Side-chain replacements in an antibody against a DUF192 domain-containing protein

The target is a DUF192 domain-containing protein: MKAGVIYRHEQPIVPMAWRADQPWSRLRGLLGRPPLTERGSQALWLVPCGGVHTFGMAYALDIVFLDRKGQIIDWFERLEPWHMRHCTGAYQTVEFAAGSLNWLNPEQGETWQWRST

The starting antibody Fv, numbered sequentially along each chain: VH: QVQLVESGGGVVRPGRSLRLSCAASGFTFSSSEMNWVRQAPGKGLEWVAYINAMGDSIYYRDSVKGRFTISRDDSKNTLYLQMNSLRTEDTAVYYCARFRYDIDFETFELIVDSVWGLGTTVTVSS VL: DIVMTQSPLSLSVTPGEPASISCRSSQSLDGDDGPTILDWYLQKPGHSPQLLIYLVSNRFSGVPDRFSGSGSGTEYTLKISRVEAEDVGVYYCMQATDDSLTFGQGTKLEIK

Predicted structure:
Amino acid sequence: MKAGVIYRHEQPIVPMAWRADQPWSRLRGLLGRPPLTERGSQALWLVPCGGVHTFGMAYALDIVFLDRKGQIIDWFERLEPWHMRHCTGAYQTVEFAAGSLNWLNPEQGETWQWRST
Amino acid sequence: QVQLVESGGGVVRPGRSLRLSCAASGFTFSSSEMNWVRQAPGKGLEWVAYINAMGDSIYYRDSVKGRFTISRDDSKNTLYLQMNSLRTEDTAVYYCARFRYDIDFETFELIVDSVWGLGTTVTVSS
Amino acid sequence: DIVMTQSPLSLSVTPGEPASISCRSSQSLDGDDGPTILDWYLQKPGHSPQLLIYLVSNRFSGVPDRFSGSGSGTEYTLKISRVEAEDVGVYYCMQATDDSLTFGQGTKLEIK
């Protein structure tokens, strides 16, 4: 996975965002257990990805779904363990520790960008 | 069905260039990650290059970095490999390949698949 | 890069007899945070490679149950319980990590 930062309108909003953009790194991100323990400061960015699950996980997630251009389509706060979500039209998915979106305040149609460190 | 067809191979002298093409059909090319894999005569398989679906994440084997460029044109469903400064050790059959590792969110089953073309032959000799 | 070493490099088998091919990695393929990407391919004479086993031990669709995969850490094995004439070709193990995808050097299987 590549380390980077998430930006909103040239403003950094997530300082530690890992991008999984290879089949095997995405599979690890979807099936692995990297703890996203710091609210609002850590994220896992999955590409291509239009869904998420928490089966077998011990913690909840906050989720943002993006199109190919990085525009927010939808989001979901506190996806509890043993659940799933998918978003028609999503191409990218960003995972956070539950509670992170209270601080980030995503809006539909807003553009987020990942940039490598 | 799902098909990958390579073209653009040939015989060239060292130092010259070739561009390989891979025509894709039977799947959504714009959502697929793509690879080039080569096989020298009488030798084993060797991964060469990778490009993600967006075209913004690219990896090369060390021996081709700076000489080879992988690219894609989603409007033409075509993968490319531009090979510059060719060496005799680049002589091989070049395969276009799609390696897929996904989760089906309806069934939660792991989806693993591997699709290869028939290959195109590149010969670099004096 | 992770080096994958196959053994033997060549194998001559009487039809109906078992065969075993090993693949050793230069470092552990056990993931801290996900499945192990260790796959087996067969390249039949004159053909492109075809997937046999994925993620160490899962048979790909249409692969006969005489093929099985196992292993962990640095040691992985492909077994054929009863070799048939159609099994002739070169077998490759493949691993994938974030930075690299590497094949073993291949094992040629022939019929005696």
């Amino acid at each position: 996975m590549k380390a980077g930062v998430i930006y909103r309108h040239e403003q950094p909003i997530v300082p530690m965002a890992w991008r999984a953009d290879q089949p095997w790194s995405r599979l690890r991100g979807l099936l692995g257990r990297p703890p996203l323990t710091e609210r609002g400061s850590q994220a896992l960015w999955l590409v291509p990805c239009g869904g998420v699950h928490t089966f077998g996980m011990a913690y909840a997630l906050d989720i943002v779904f993006l199109d190919r251009k990085g525009q927010i389509i939808d989001w979901f706060e506190r996806l509890e363990p043993w659940h799933m979500r998918h978003c028609t039209g999503a191409y990218q998915t960003v995972e956070f520790a539950a509670g992170s979106l209270n601080w980030l305040n995503p809006e539909q149609g807003e553009t987020w960008q990942w940039r490598s460190t | 069905q799902v098909q990958l067809v390579e073209s653009g191979g040939g015989v060239v002298r060292p130092g010259r260039s070739l561009r390989l093409s891979c025509a894709a059909s039977g799947f959504t090319f714009s959502s697929s990650e793509m690879n080039w894999v080569r096989q020298a005569p009488g030798k084993g398989l060797e991964w060469v290059a990778y490009i993600n679906a967006m075209g913004d994440s690219i990896y090369y084997r060390d021996s081709v970095k700076g000489r080879f460029t992988i690219s894609r044109d989603d409007s033409k469903n075509t993968l490319y490999l531009q090979m510059n400064s060719l060496r005799t050790e680049d002589t091989a059959v070049y395969y276009c390949a799609r390696f897929r590792y996904d989760i089906d969110f309806e069934t939660f089953e792991l989806i693993v698949d591997s699709v290869w073309g028939l290959g195109t032959t590149v010969t670099v000799s004096s | 890069d992770i080096v994958m070493t196959q053994s033997p490099l060549s194998l001559s088998v009487t039809p109906g007899e078992p065969a075993s091919i090993s693949c050793r990695s230069s470092q552990s393929l056990d993931g801290d945070d996900g499945p192990t990407i260790l796959d087996w391919y067969l390249q039949k004479p004159g053909h492109s490679p075809q997937l046999l086993i994925y993620l160490v031990s899962n048979r790909f669709s249409g692969v006969p149950d005489r093929f099985s995969g196992s292993g962990s850490g640095t040691e992985y094995t492909l077994k054929i319980s009863r070799v048939e004439a159609e099994d002739v070709g070169v077998y490759y193990c493949m691993q994938a990590t974030d930075d690299s995808l590497t094949f073993g050097q291949g094992t040629k299987l022939e019929i005696k």

All structures here are computer models, and every effect on binding is predicted from them rather than measured.

1. The first step combines heavy-chain Y101→P and F105→Y with light-chain D98→S and D99→Y. Y101 rests against target P23, W24 and L27, and F105 against target G51 and V52. D98 forms hydrogen bonds and a salt bridge, the latter with target R28, while D99 grazes target Q22. Predicted binding is reduced, so the start remains the baseline. The variant cannot be placed reliably, leaving the cause open.

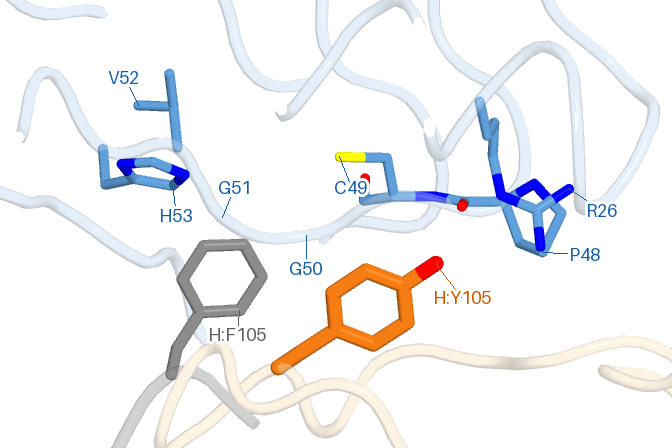
Heavy-chain F105→Y overlaid on the earlier pose, with the old side chain gray, the new one orange, and target residues including G51 and V52 blue. The close-ups each come from a single predicted structure, whose polar contacts are dashed; the discussion ignores those that don't recur across predictions.

2. Light-chain D99→F alone replaces the aspartate that grazes target Q22. Predicted binding is greatly improved, and this becomes the baseline. Phenylalanine also only brushes Q22, so contacts do not explain the gain; removing a charge at the interface edge may help.

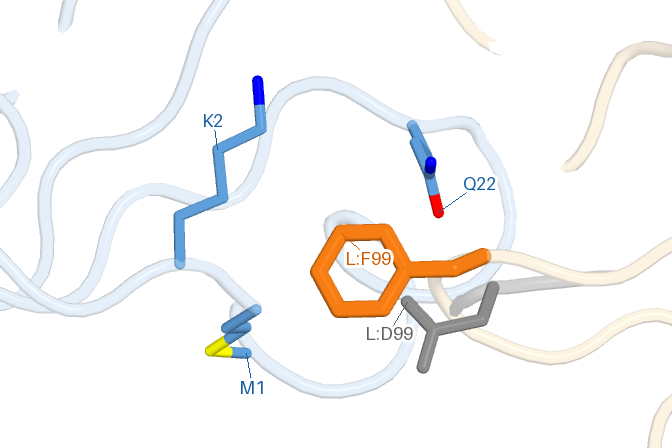
Light-chain D99→F beside target M1, K2 and Q22.

3. Heavy-chain E106→F changes a residue skimming target M84, and light-chain P35→L one lying against target L27, R28 and L31. The pair is predicted to be helpful and is carried forward. F106 finds no lasting partner, L35 adds a backbone hydrogen bond to target R28, and light-chain D33 now meets target R33. Leucine has the backbone NH that proline lacks, but either replacement could be responsible.

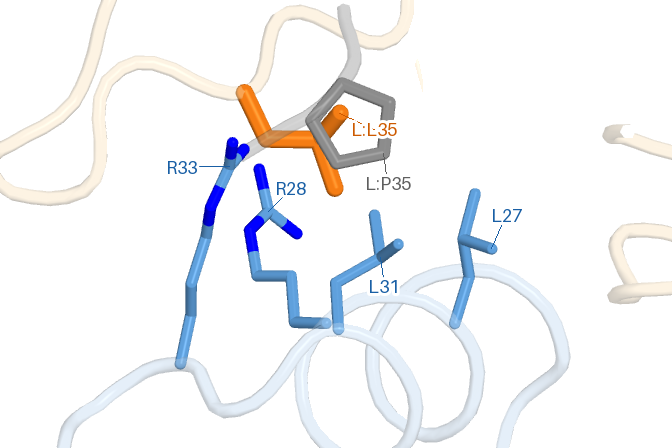
Light-chain P35→L with target L27, R28, L31 and R33.

4. Heavy-chain Y101→F accompanies light-chain I37→F, T97→S and D98→E. The first three old residues touch target W24, and D98 hydrogen-bonds to target M1 and Q22. The result is a better predicted binder and the new baseline. F101 keeps tyrosine's contacts, F37 spans target W24, L27 and R28, and S97 and E98 disengage. Heavy-chain Y50 and F99 also reach target W24, so a fuller aromatic enclosure may underlie the joint gain.

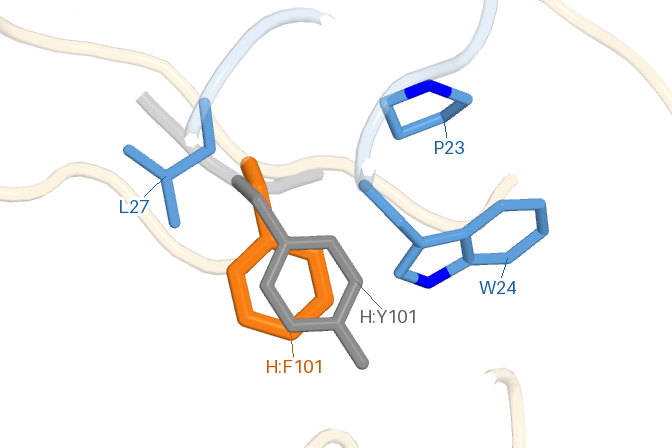
Heavy-chain Y101→F with target P23, W24 and L27.

5. Heavy-chain M54→Y and F99→E join light-chain L35→I and A96→M. M54 contacts target V47 and Y91, F99 and A96 flank target W24, and L35 lies along the same helix. Predicted binding is sharply reduced, and the baseline stays. No dependable complex emerges, though adding charge and bulk beside the tryptophan is a plausible cause.

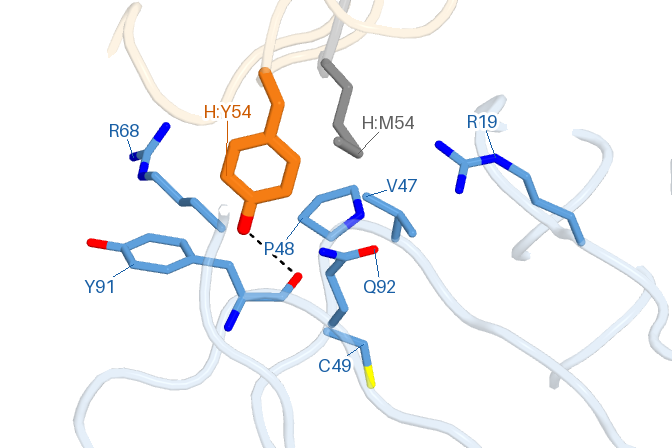
Heavy-chain M54→Y near target R19, V47 and Y91.

6. Light-chain D33→W replaces an aspartate that touches target R33 and forms a salt bridge with target R28. It is predicted to diminish binding and is dropped. Tryptophan touches both arginines and adds target P34, but the extra surface apparently cannot repay the lost charge pairing.

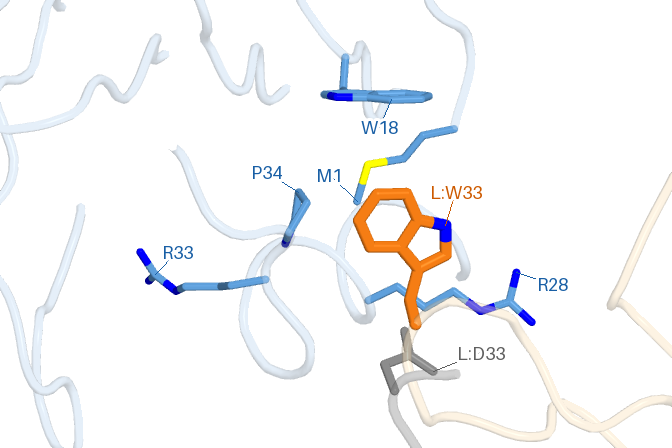
Light-chain D33→W near target R28, R33 and P34, with the old binder overlaid on the new pose.

7. This step makes heavy-chain S31→Y, Y50→S and F105→S, plus light-chain G31→Q. On the target, S31 touches P48, Y50 meets D21, Q22 and W24, F105 covers G51, V52, M84 and H86, and G31 grazes R28. Predicted binding is essentially unchanged, and the baseline is retained. Both new serines largely lose contact, while Y31 adds target Y91 and a hydrogen bond to the target A90 backbone, and Q31 settles against target R28. Gains and losses may cancel.

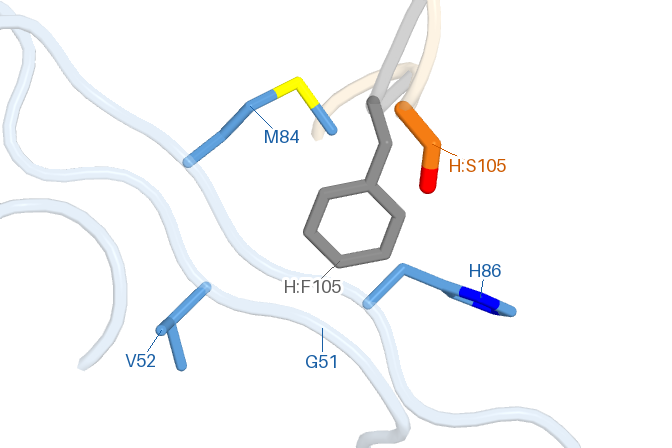
Heavy-chain F105→S with target G51, V52, M84 and H86.

8. Heavy-chain D56→W, F101→M and F105→N come with light-chain D33→A. The aspartates pair with target R19 and R28, and the phenylalanines cover the patches around target W24 and V52. By the model, this variant is far less likely to bind, and it is set aside. The antibody sits differently, with W56 near target I72 and M101 at target Y91, suggesting that too many anchors are gone.

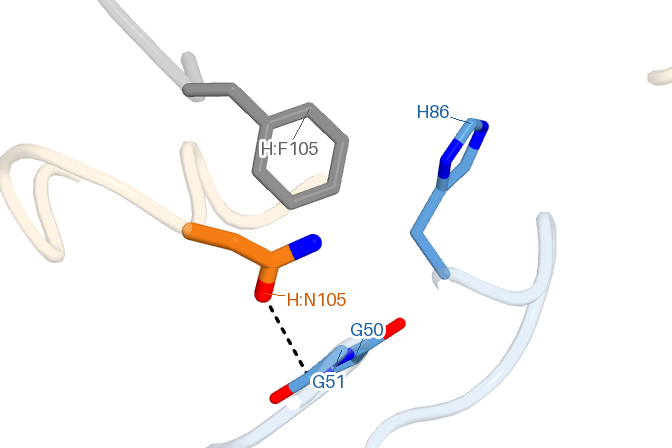
Heavy-chain F105→N near target G50, G51 and H86, with the old binder overlaid on the new pose.

9. Next come heavy-chain S31→V and E33→H with light-chain L35→Y and L101→M. S31 touches target P48, E33 pairs with target R26, and the leucines line the helix bearing target W24 and L27. The set is predicted to be very harmful and is not kept. Losing the salt bridge could matter, but there is no trustworthy structure to check.

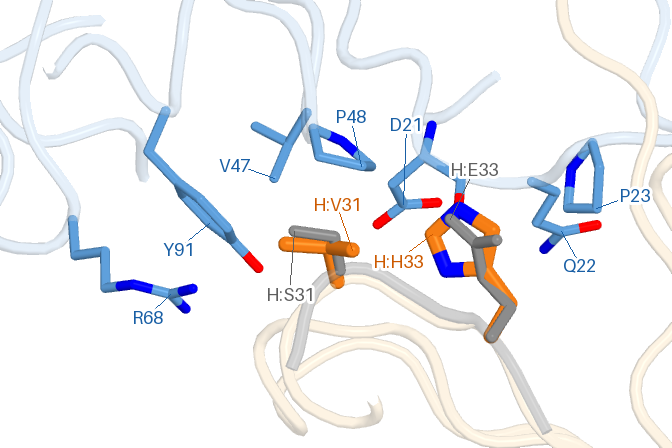
Heavy-chain E33→H and S31→V near target P23, P48 and Y91.

10. Heavy-chain S57→Y replaces a serine hydrogen-bonded to target K2. Predicted binding is greatly reduced, so serine stays. The model finds no convincing arrangement; perhaps a ring is too large for this polar spot.

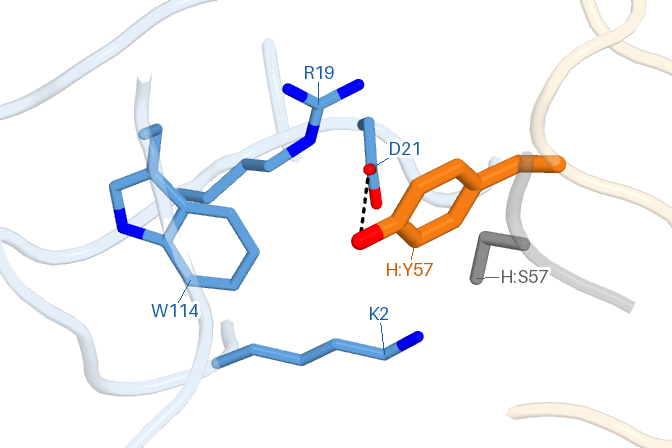
Heavy-chain S57→Y near target K2, R19 and D21.

11. Heavy-chain F99→N and F105→Y alter the rings against target W24 and the target V52 patch, respectively. This much poorer predicted binder is discarded. N99 only skims target P23, heavy-chain F101 loses target W24, and Y105 shifts toward target L30 and C49. A loosened tryptophan enclosure is a likely contributor, although neither replacement is isolated.

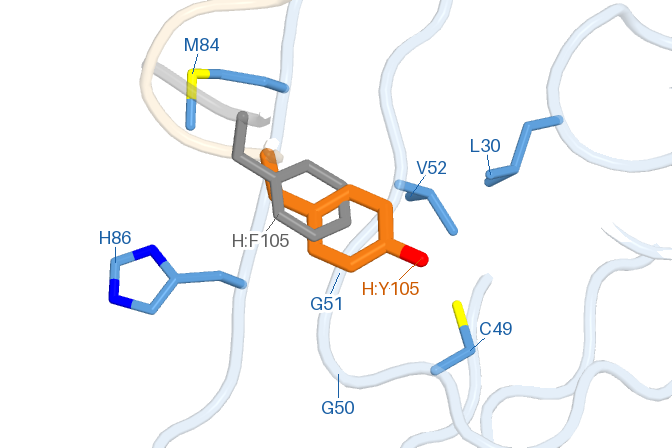
Heavy-chain F105→Y with target L30, C49, G51, V52 and M84.

12. Heavy-chain M54→Q puts a similarly sized amide where methionine meets target V47 and Y91. It is predicted to diminish binding strongly, and the baseline holds. Glutamine keeps both contacts and even hydrogen-bonds to target R19. The cost of stripping water from an amide on a nonpolar patch may outweigh that bond.

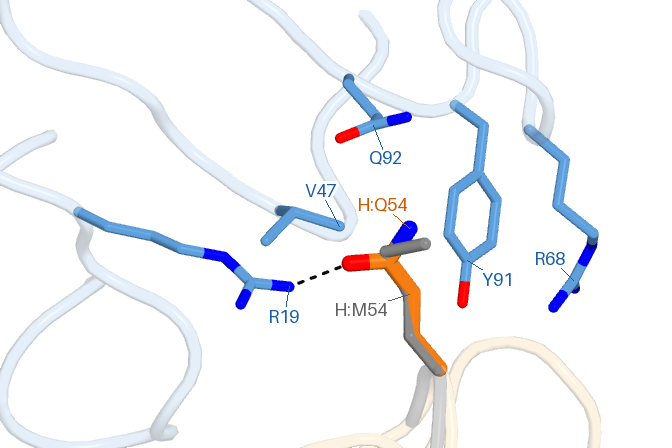
Heavy-chain M54→Q with target R19, V47 and Y91.

13. Heavy-chain S30→D is paired with light-chain F37→M. The S30 backbone bonds to target R68 and Y91, while F37 spans target W24, L27 and R28. Predicted binding is much reduced, and neither is kept. D30 gains a salt bridge to target R68, but M37 loses target L27 and heavy-chain F101 loses target W24. Looser packing on the helix may outweigh the new charge pair.

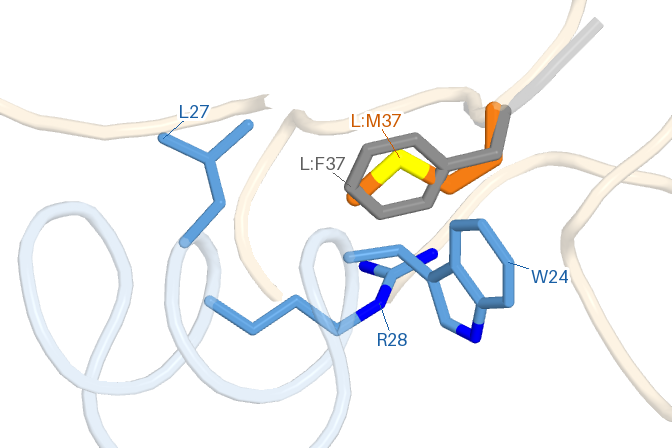
Light-chain F37→M with target W24, L27 and R28.

14. Heavy-chain D56→W now appears alone, replacing an aspartate that pairs with target R19 but sits near the like-charged target D21. The model rates binding far less likely, so aspartate remains. No reliable pose results; the lost salt bridge or added bulk probably costs more than relieving the repulsion saves.

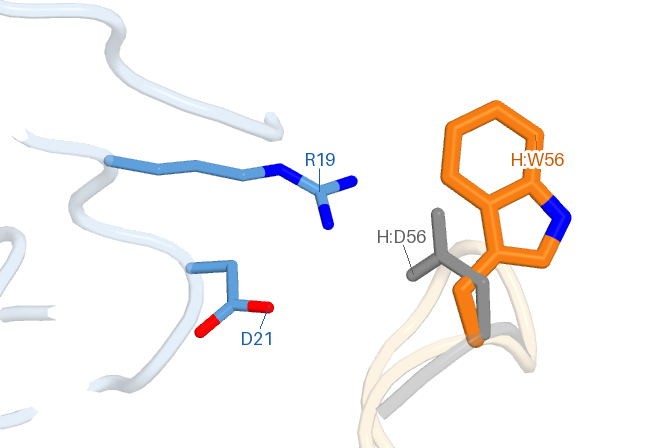
Heavy-chain D56→W overlaid on the earlier pose, beside target R19 and D21.

15. Heavy-chain S31→N, N52→S and F106→E accompany light-chain F99→D. S31 touches target P48, N52 bonds to target D21, F106 has no stable partner, and F99 now lies against target Q22 and W24. The combination is predicted to be very harmful and is dropped. The new residues make glancing contact at most, and heavy-chain F99 and F101 both lose target W24. Undoing step 2 plausibly contributes.

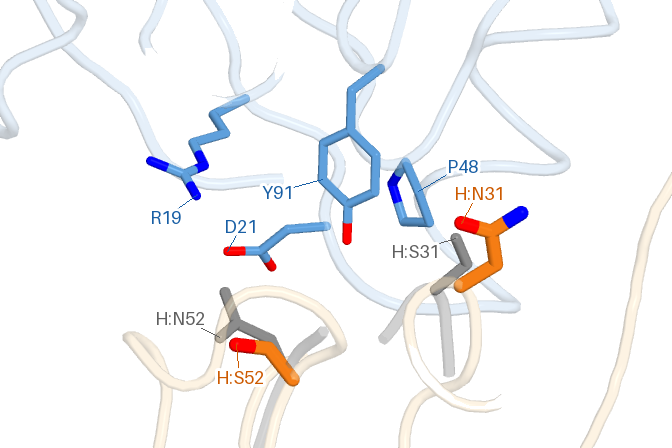
Heavy-chain S31→N and N52→S near target D21, P48 and Y91.

16. Heavy-chain F105→L exchanges the ring covering target G51, V52, M84 and H86 for a branched side chain. It is predicted to be about harmless, and the baseline keeps phenylalanine. Leucine retains all of these but H86, suggesting that nonpolar contact matters more here than aromaticity.

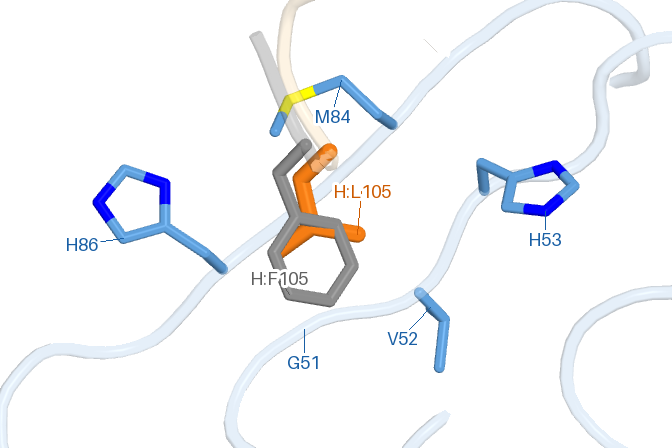
Heavy-chain F105→L with target G51, V52, M84 and H86.

17. Heavy-chain A53→Q lengthens a residue that touches target P48 and bonds through its backbone to target R68. The variant is a far poorer predicted binder and is not adopted. Its placement is uncertain, but crowding at a site suited to a methyl group is a reasonable guess.

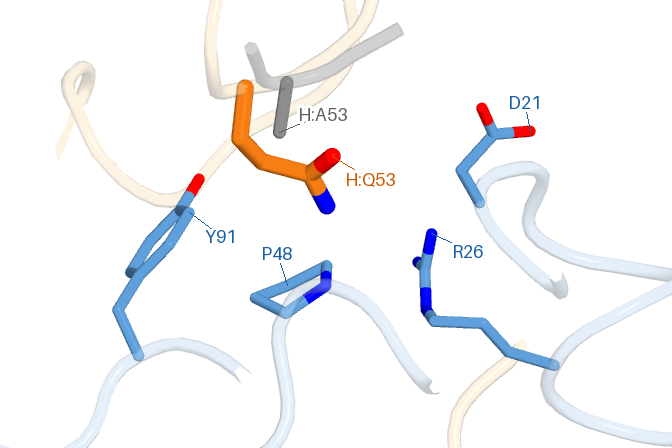
Heavy-chain A53→Q near target D21, R26, P48 and Y91.

The best design overall is the baseline from step 4, a far better predicted binder than the start, with a confidently modelled interface. It carries heavy-chain Y101→F and E106→F and light-chain P35→L, I37→F, T97→S, D98→E and D99→F.

Its sequence is: VH: QVQLVESGGGVVRPGRSLRLSCAASGFTFSSSEMNWVRQAPGKGLEWVAYINAMGDSIYYRDSVKGRFTISRDDSKNTLYLQMNSLRTEDTAVYYCARFRFDIDFFTFELIVDSVWGLGTTVTVSS VL: DIVMTQSPLSLSVTPGEPASISCRSSQSLDGDDGLTFLDWYLQKPGHSPQLLIYLVSNRFSGVPDRFSGSGSGTEYTLKISRVEAEDVGVYYCMQASEFSLTFGQGTKLEIK

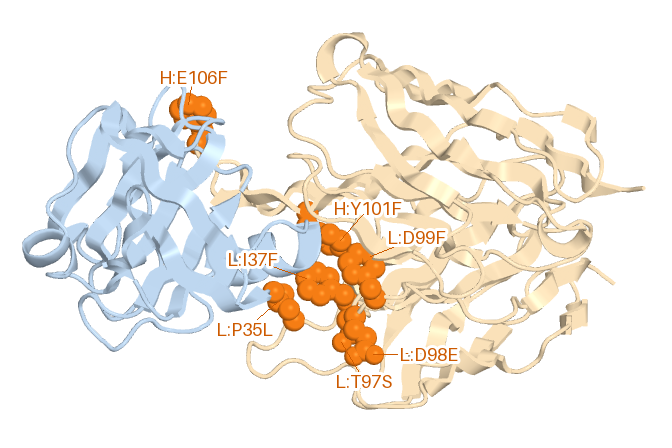
The final complex, with the target pale blue, the binder pale orange, and side chains that differ from the start as orange spheres.

The predictions favor a nonpolar, largely aromatic enclosure around target W24 and L27, built from heavy-chain F99 and F101 and light-chain L35, F37, A96, F99 and L101. Phenylalanine over aspartate at light-chain 99 is the clearest single gain. Heavy-chain M54 suits target V47 and Y91, while heavy-chain 105 accepts phenylalanine or leucine, sharing target M84 with heavy-chain F108.

Around these patches, the predictions favor acidic partners for the target's arginines: heavy-chain D56 for R19, light-chain D33 for R28 and, on less direct evidence, heavy-chain E33 and D102 for R26. They disfavor enlarging heavy-chain A53 or S57, trading salt bridges for tryptophan, making heavy-chain 54 polar, or loosening the packing around target W24.